User: What chemical problem does this site on a Nitrosomonas toxin pose for a nanobody?

Model: The site is mostly helical and mixes greasy and aromatic side chains with charged ones. A binder has to cover the nonpolar parts without burying charges or polar groups unpaired. Every structure and binding outcome here comes from computation, with no experimental measurement behind it.

Target: MSSPNSYELIITNPARDDLEAIAVYSFIKWGEELTTKYTEELYETITNIANNPETGKSRYGVPRVIKGCKSGRHVVFYRIAGQTIFIIRVLHETMDHGRHF

Starting nanobody: EVQLVESGGGLVQPGGSLRLSCAASGVTLSLYTVGWFRQAPGKGREFVATHSERRSGDRTNYADSVKGRFTISRDNAGNSVYLQMNSLRAEDTAVYYCLFLRVEGADGPGIYLYWGQGTQVTVSS

The predicted pose of the binder on its target:
């Protein structure tokens, strides 16, 4: 499937809550430096999804319209709707992902 | 642009109480997770409390060492954060720092952290 040069990227409210919770948890556990690096890597993954949305993978138990890209210990879940990519959730790799959709 | 100023520290006897304040300017407080950390002499900065406002529900976290004794609160209209400290002990002696944290700001997505300069709390007979 061919894609346009760029997609509009929307981070949904649930995904934004996920990202903030990850940052707060990481900050409490590991301090400012590691949290900044980890959060930057998450946002890099999100940006790369907008540039190459076909690289995400389907995951067992998750609706097939939703793709996932791994970043560190988390998976960024997204779907494509027209020329827009919606970042749906950012969940820890050990979670039962199907329960969150 | 963003300034955080703590106040309310001082010398207090064990069992006493103090209320710390953190006044913010240059920021809309309701958009941030707020918190308190402390640093005792010769130690690293230690988590004390955080409060987050989220669409999925507010979250408050406390370090185990302060649960039941300390209470974080915020006044978004007054752009201020507070830490009520009761039943103070010698081990609570530290410089207390407020912090504001957000994962999205005016310059796009990312982590945005602001720290105050700190206020000294000394618990001593």

Residues are numbered sequentially along each chain, without an antibody numbering scheme. Each design is made from the running best and compared with it.

User: What happens with S to P at position 52 and L to P at position 101?

Model: Binder S52, in CDR2, grazes target V24, while L101, in CDR3, rests on target F27. The design ranks lower. The pose shifts, P52 has no steady contact, and P101 lies against target E20 and V24 instead. Either proline could be distorting its loop.

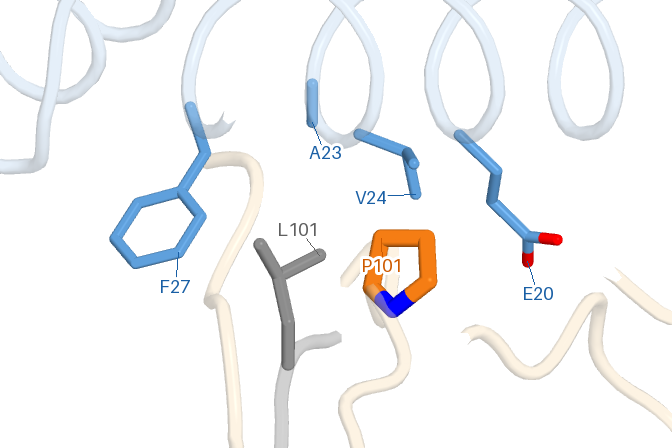
L to P at position 101 near target E20, V24 and F27, with the old side chain gray, the new one orange and target residues blue. Each close-up shows one of several predicted models, with close polar atoms joined by dashes; the text follows the consensus of the predictions, so the two can differ.

User: And L to Y at position 101 with G to D at position 110?

Model: Binder L101 contacts target F27, and G110, also in CDR3, only brushes target Y43. Predicted affinity is far lower, and no reliable pose emerges. The larger ring or the new charge may fit poorly, but no contacts are available to tell.

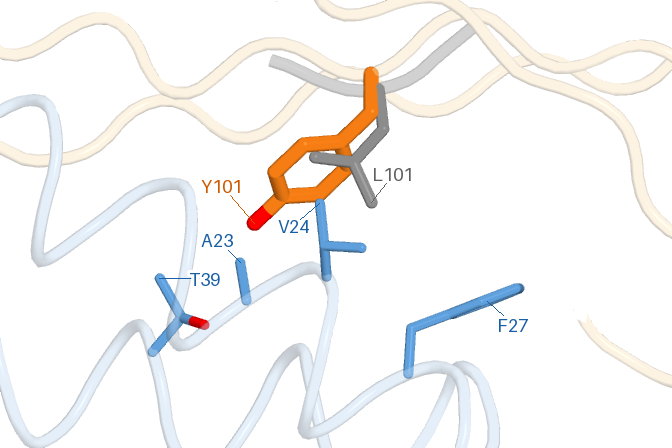
L to Y at position 101, with target A23, V24 and F27.

User: What about R to N at position 54 and V to D at position 103?

Model: Binder R54, in CDR2, lies against target D17 and A21. V103, in CDR3, touches target L19 and E20, and its backbone hydrogen-bonds to target Y43. This design ranks far lower, with an uncertain pose. Aspartate would plausibly suffer between a leucine and another acid, though the mutations are not separated.

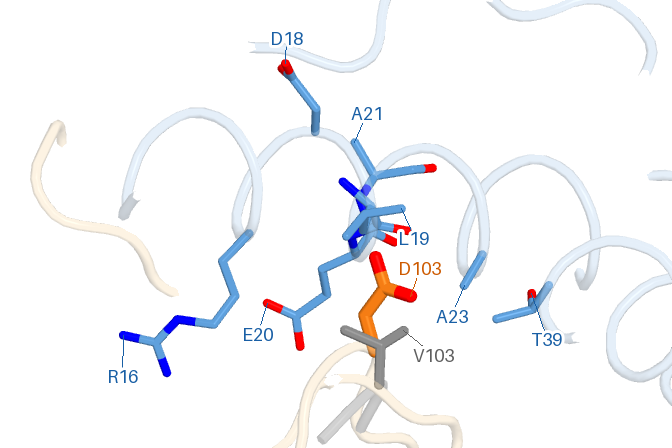
V to D at position 103, laid onto the earlier pose, near target R16, L19 and E20.

User: How do E to Q at position 104 and L to E at position 113 fare?

Model: In CDR3, E104 forms a salt bridge with target R16, and L113 sits against target F27 and E32. Predicted affinity is lower. Binder Q104 loses the bridge and makes a backbone hydrogen bond to target Y43, while E113 keeps the old neighbors but brings its charge near target E32. Both the lost attraction and the added repulsion could contribute.

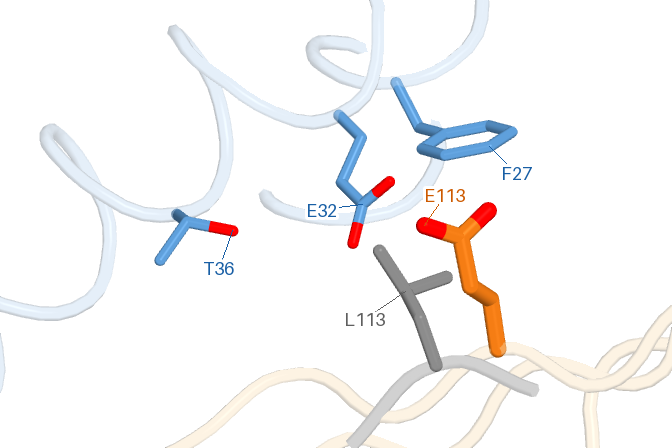
L to E at position 113, with target F27, E32 and T36.

User: What does G to F at position 110 do?

Model: The glycine hardly reaches target Y43. The design ranks about the same, so the start remains the running best. The new ring settles on target T39 and Y43, but binder E104 loses its salt bridge, V103 its backbone hydrogen bond, and I111 its contact with target T35. Gains and losses seem to cancel.

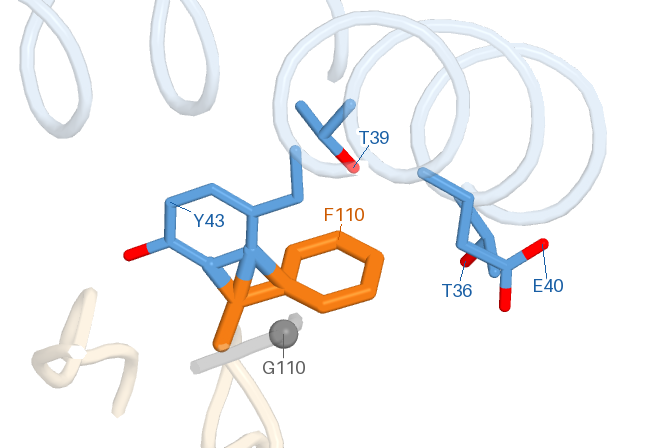
G to F at position 110, near target T39 and Y43.

User: And P to Q at position 109?

Model: This CDR3 proline leans on target Y43. With glutamine, predicted affinity is lower. Binder Q109 finds no lasting partner, and V103 loses its backbone hydrogen bond to target Y43. A flexible polar side chain probably replaces the nonpolar ring poorly here.

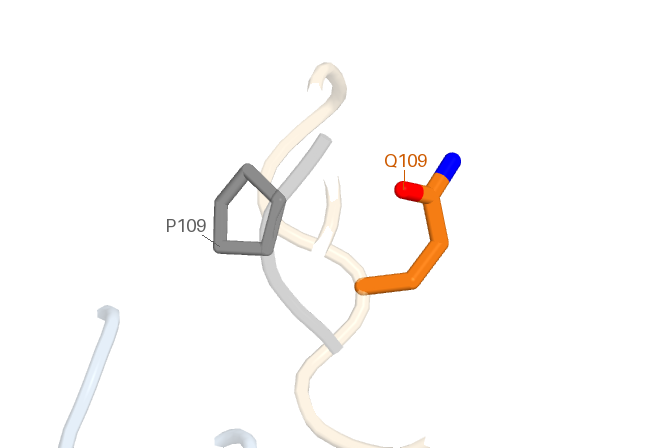
P to Q at position 109, with the old binder laid onto the new pose and no target residue close enough to draw.

User: What about R to T at position 54?

Model: The arginine lies along target D17 and A21. Predicted affinity is essentially unchanged, and the mutation is not kept. Threonine only skims target D17, which suggests that the arginine contributes little overall.

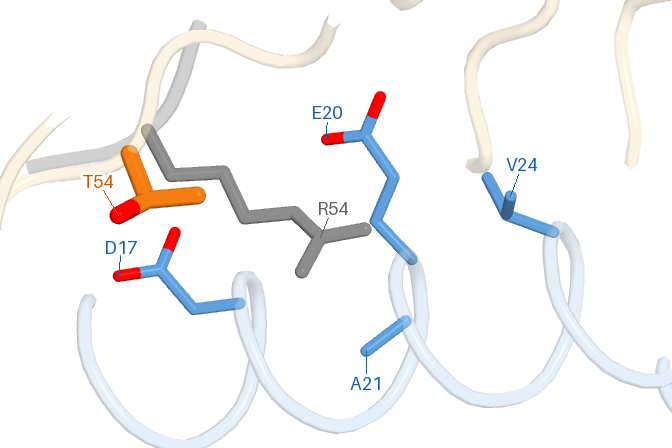
R to T at position 54, near target D17, E20 and A21.

User: How about L to M at position 31 with V to D at position 103?

Model: Binder L31, in CDR1, grazes target E20, and V103 nestles against target L19 and E20. The pair ranks far lower and gives no dependable pose. Aspartate at 103 has now fared badly with different partners, making it the likelier cause.

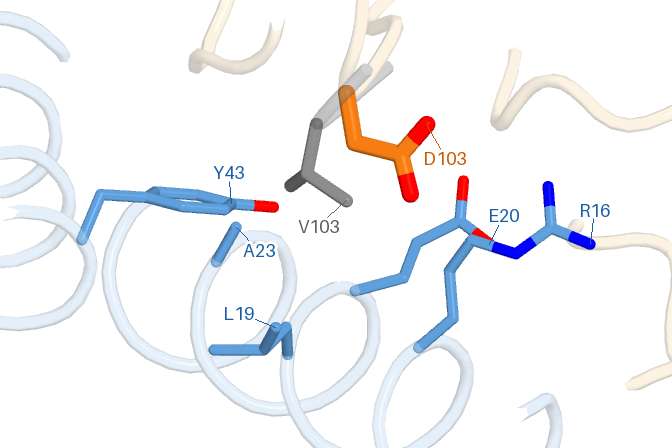
V to D at position 103, laid onto the earlier pose, with target L19, E20 and Y43.

User: And L to K at position 101 with I to N at position 111?

Model: Binder L101 meets target F27, while I111, in CDR3, covers target T35, T36 and T39. Predicted affinity is far lower, and the nanobody cannot be placed with confidence. A charge beside the target's aromatic ring may be costly, but the asparagine could also be responsible.

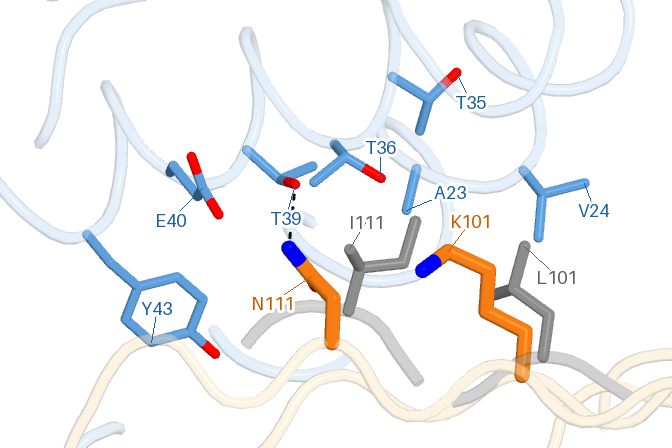
I to N at position 111 and L to K at position 101, near target V24, T35, T36 and T39.

User: What comes of T to V at position 50 and P to N at position 109?

Model: Binder T50, in CDR2, lightly touches target V24 and I28, and P109 rests on target Y43. The design ranks lower. Binder V50 now sits against target V24, but N109 only brushes target E40 and Y43. As with glutamine, a polar residue at 109 is the likely weakness.

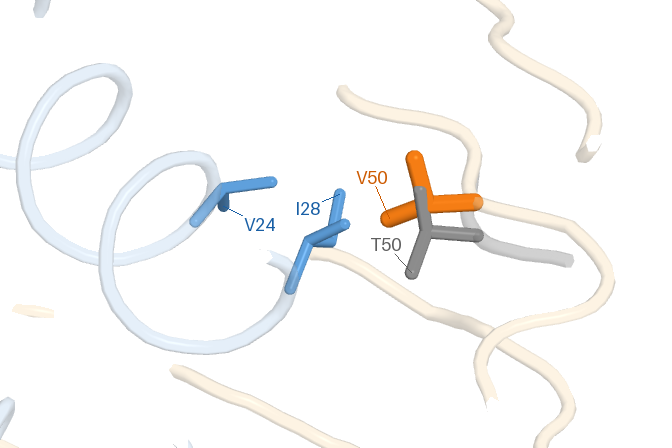
T to V at position 50, with target V24 and I28.

User: What about L to M at position 101 with V to D at position 103?

Model: The leucine contacts target F27, and the valine target L19 and E20. Predicted affinity is far lower, with no trustworthy pose. Methionine is a mild substitution for leucine, so suspicion again falls on the aspartate, although it never appears alone.

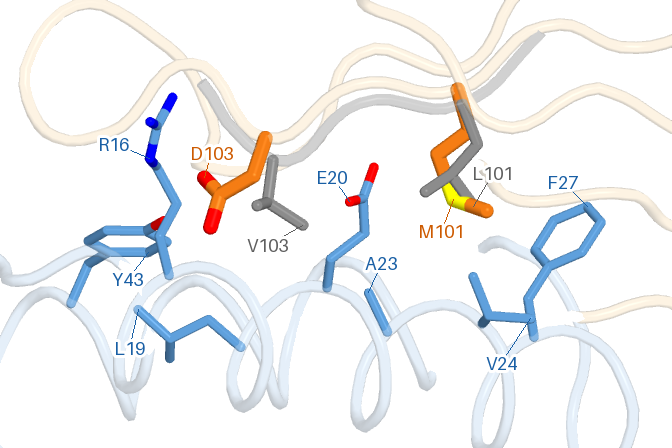
V to D at position 103 and L to M at position 101, laid onto the earlier pose, near target L19, E20 and F27.

User: And L to W at position 101 with E to Y at position 104?

Model: Binder L101 lies on target F27, and E104 pairs with target R16. This combination ranks lower. The tryptophan moves to target V24 and the tyrosine to target I11. These new contacts apparently do not repay the loss of the leucine's packing and the salt bridge.

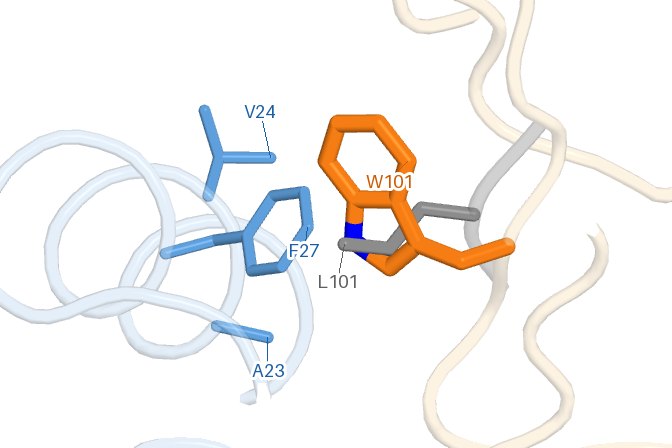
L to W at position 101, with target A23, V24 and F27.

User: What does P to L at position 109 do?

Model: The proline's contact is target Y43. The design ranks higher and becomes the running best. Leucine reaches into a hydrophobic cluster of target I11, L19, Y43 and I46, which probably suits it better than the polar amides. Binder V103 loses its backbone hydrogen bond here too, so that bond appears dispensable.

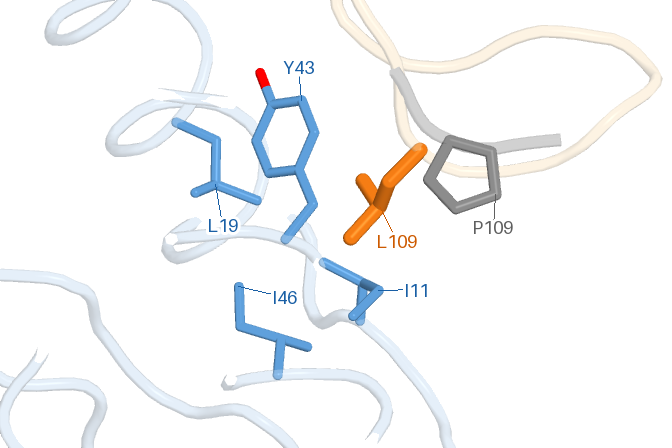
P to L at position 109, among target I11, L19, Y43 and I46.

User: How do T to K at position 33 and R to L at position 54 fare?

Model: In the running best, CDR1 residue T33 hydrogen-bonds to target E20 and touches target V24, while R54 lies against target D17 and A21. Predicted affinity is far lower. Binder K33 forms a salt bridge with target E20, but L54 has no stable contact and the pose shifts. Binder F37 and L99 leave target F27, and F47 leaves target I28. Since position 54 tolerates threonine, the long lysine is the likelier disruption.

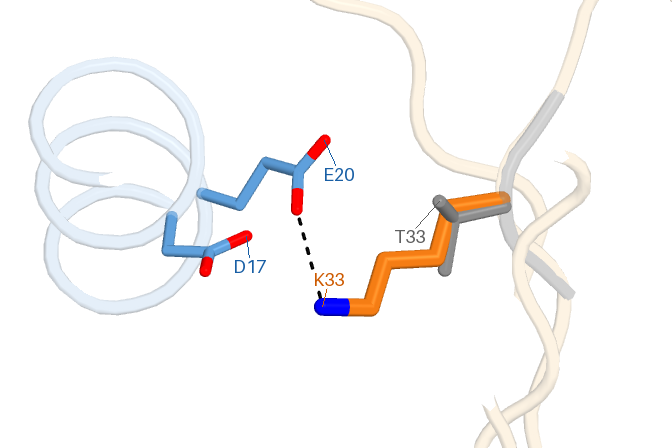
T to K at position 33, with the old binder laid onto the new pose, near target D17 and E20.

User: And L to I at position 99 with L to F at position 113?

Model: Both CDR3 leucines touch target F27, and L113 also meets target E32. The ranking is about level, so neither mutation is kept. Those contacts persist, and binder F113 adds target T35. This patch seems to accept different nonpolar shapes.

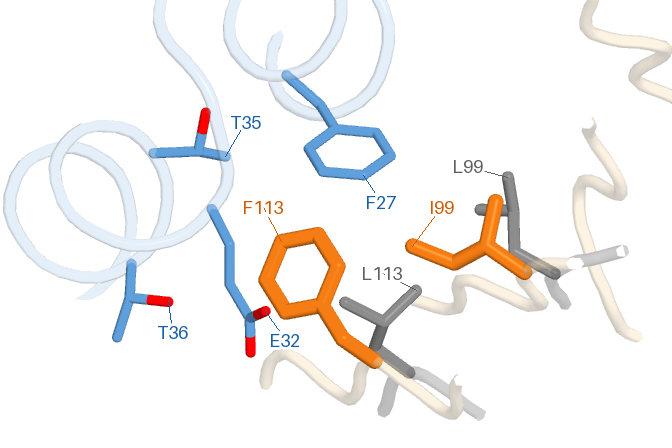
L to F at position 113 and L to I at position 99, near target F27, E32 and T35.

User: What about R to N at position 55 and L to V at position 109?

Model: Binder R55, in CDR2, touches target N13 and hydrogen-bonds through backbone to target D17. L109 occupies the hydrophobic cluster. The design ranks far lower. Binder N55 adds a hydrogen bond to target D17, but V109 retains only target Y43, and E104 loses its salt bridge. Valine is probably too short to fill the cluster.

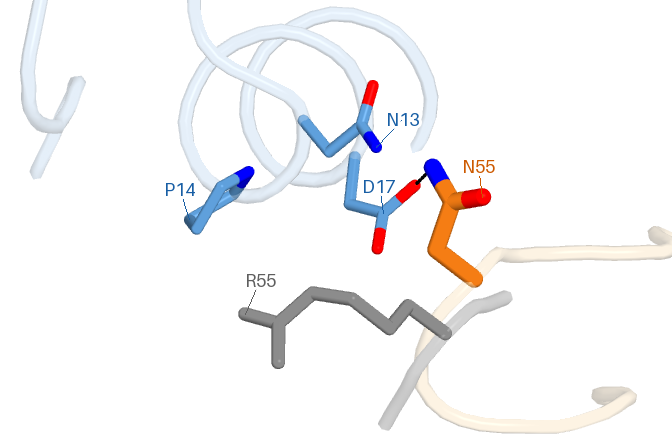
R to N at position 55, with target N13, P14 and D17.

User: And R to S at position 55 with L to V at position 113?

Model: Binder R55 contacts target N13 and D17, and L113 contacts target F27 and E32. Predicted affinity is higher, and both mutations join L109 in the running best. Serine keeps the backbone bond to target D17 and adds another hydrogen bond to it, while valine keeps the leucine's neighbors. The added bond may help, but neither mutation is tested alone.

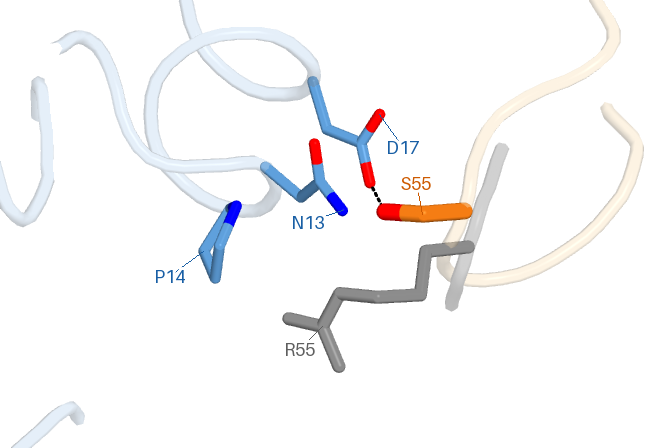
R to S at position 55, with target N13, P14 and D17.

User: What happens with R to Y at position 54 and I to T at position 111?

Model: Binder R54 now has a salt bridge to target E20 as well as touching target D17 and A21, and I111 rests on target T35 and T36. The design ranks higher, so both mutations carry forward. Tyrosine lies across target D17, E20 and A21 and hydrogen-bonds to the backbone of A21. Threonine hydrogen-bonds to target T39 and Y43. Well-placed hydroxyls plausibly outweigh the lost bridge, though the credit cannot be divided.

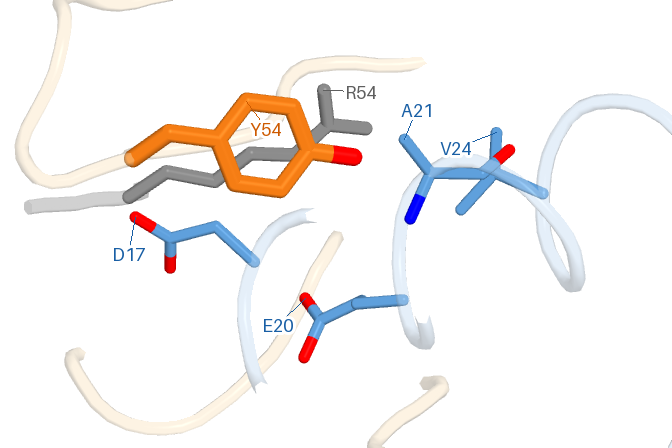
R to Y at position 54, near target D17, E20 and A21.

User: And T to N at position 50?

Model: The threonine only skims target V24 and I28. Predicted affinity holds about steady, and the running best stays. Asparagine makes the same faint contacts, suggesting that this position bears little load.

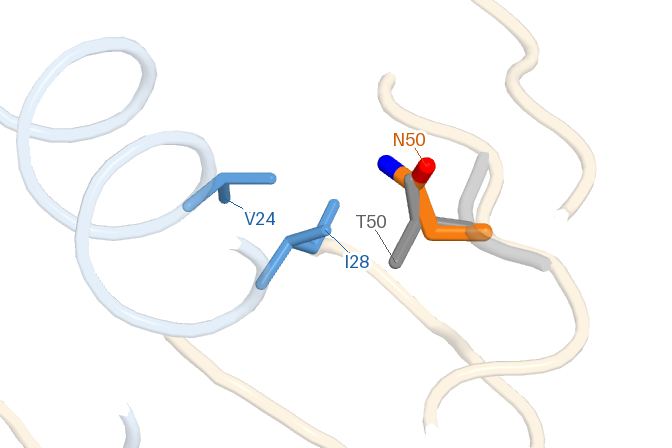
T to N at position 50, with target V24 and I28.

User: Which design is best overall?

Model: It is the one with binder Y54, S55, L109, T111 and V113. It ranks far higher than the start, and its interface is predicted with confidence.

Final nanobody: EVQLVESGGGLVQPGGSLRLSCAASGVTLSLYTVGWFRQAPGKGREFVATHSEYSSGDRTNYADSVKGRFTISRDNAGNSVYLQMNSLRAEDTAVYYCLFLRVEGADGLGTYVYWGQGTQVTVSS

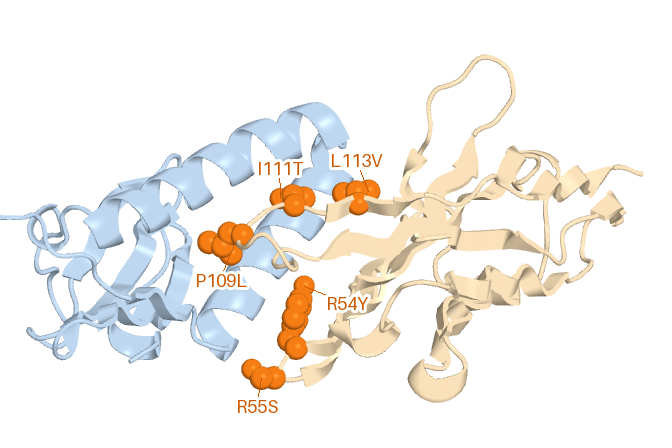
The whole final complex, with the target pale blue, the binder pale orange and side chains that differ from the start as orange spheres.

User: So what does this target want from a binder?

Model: The predictions favor nonpolar cover in two places. Target F27 is surrounded by binder F37, L99, L101, V113 and W115, with F47 on neighboring target I28. The cluster around target I11, Y43 and I46 favors leucine at binder position 109, the only gain traced to a single mutation. Binder V103 covers target L19 nearby.

Around these patches, the predictions favor matched polar partners: binder T33 for target E20, S55 for target D17, Y54 for the backbone of target A21, T111 for target T39 and Y43, W115 for target E32, and E104 for target R16.

They disfavor polar amides at binder position 109. On evidence from paired mutations, they also disfavor valine there, acids at 103 or 113, lysine at 33, and the tested replacements for L101. A new salt bridge is unlikely to help if it pulls the binder off target F27.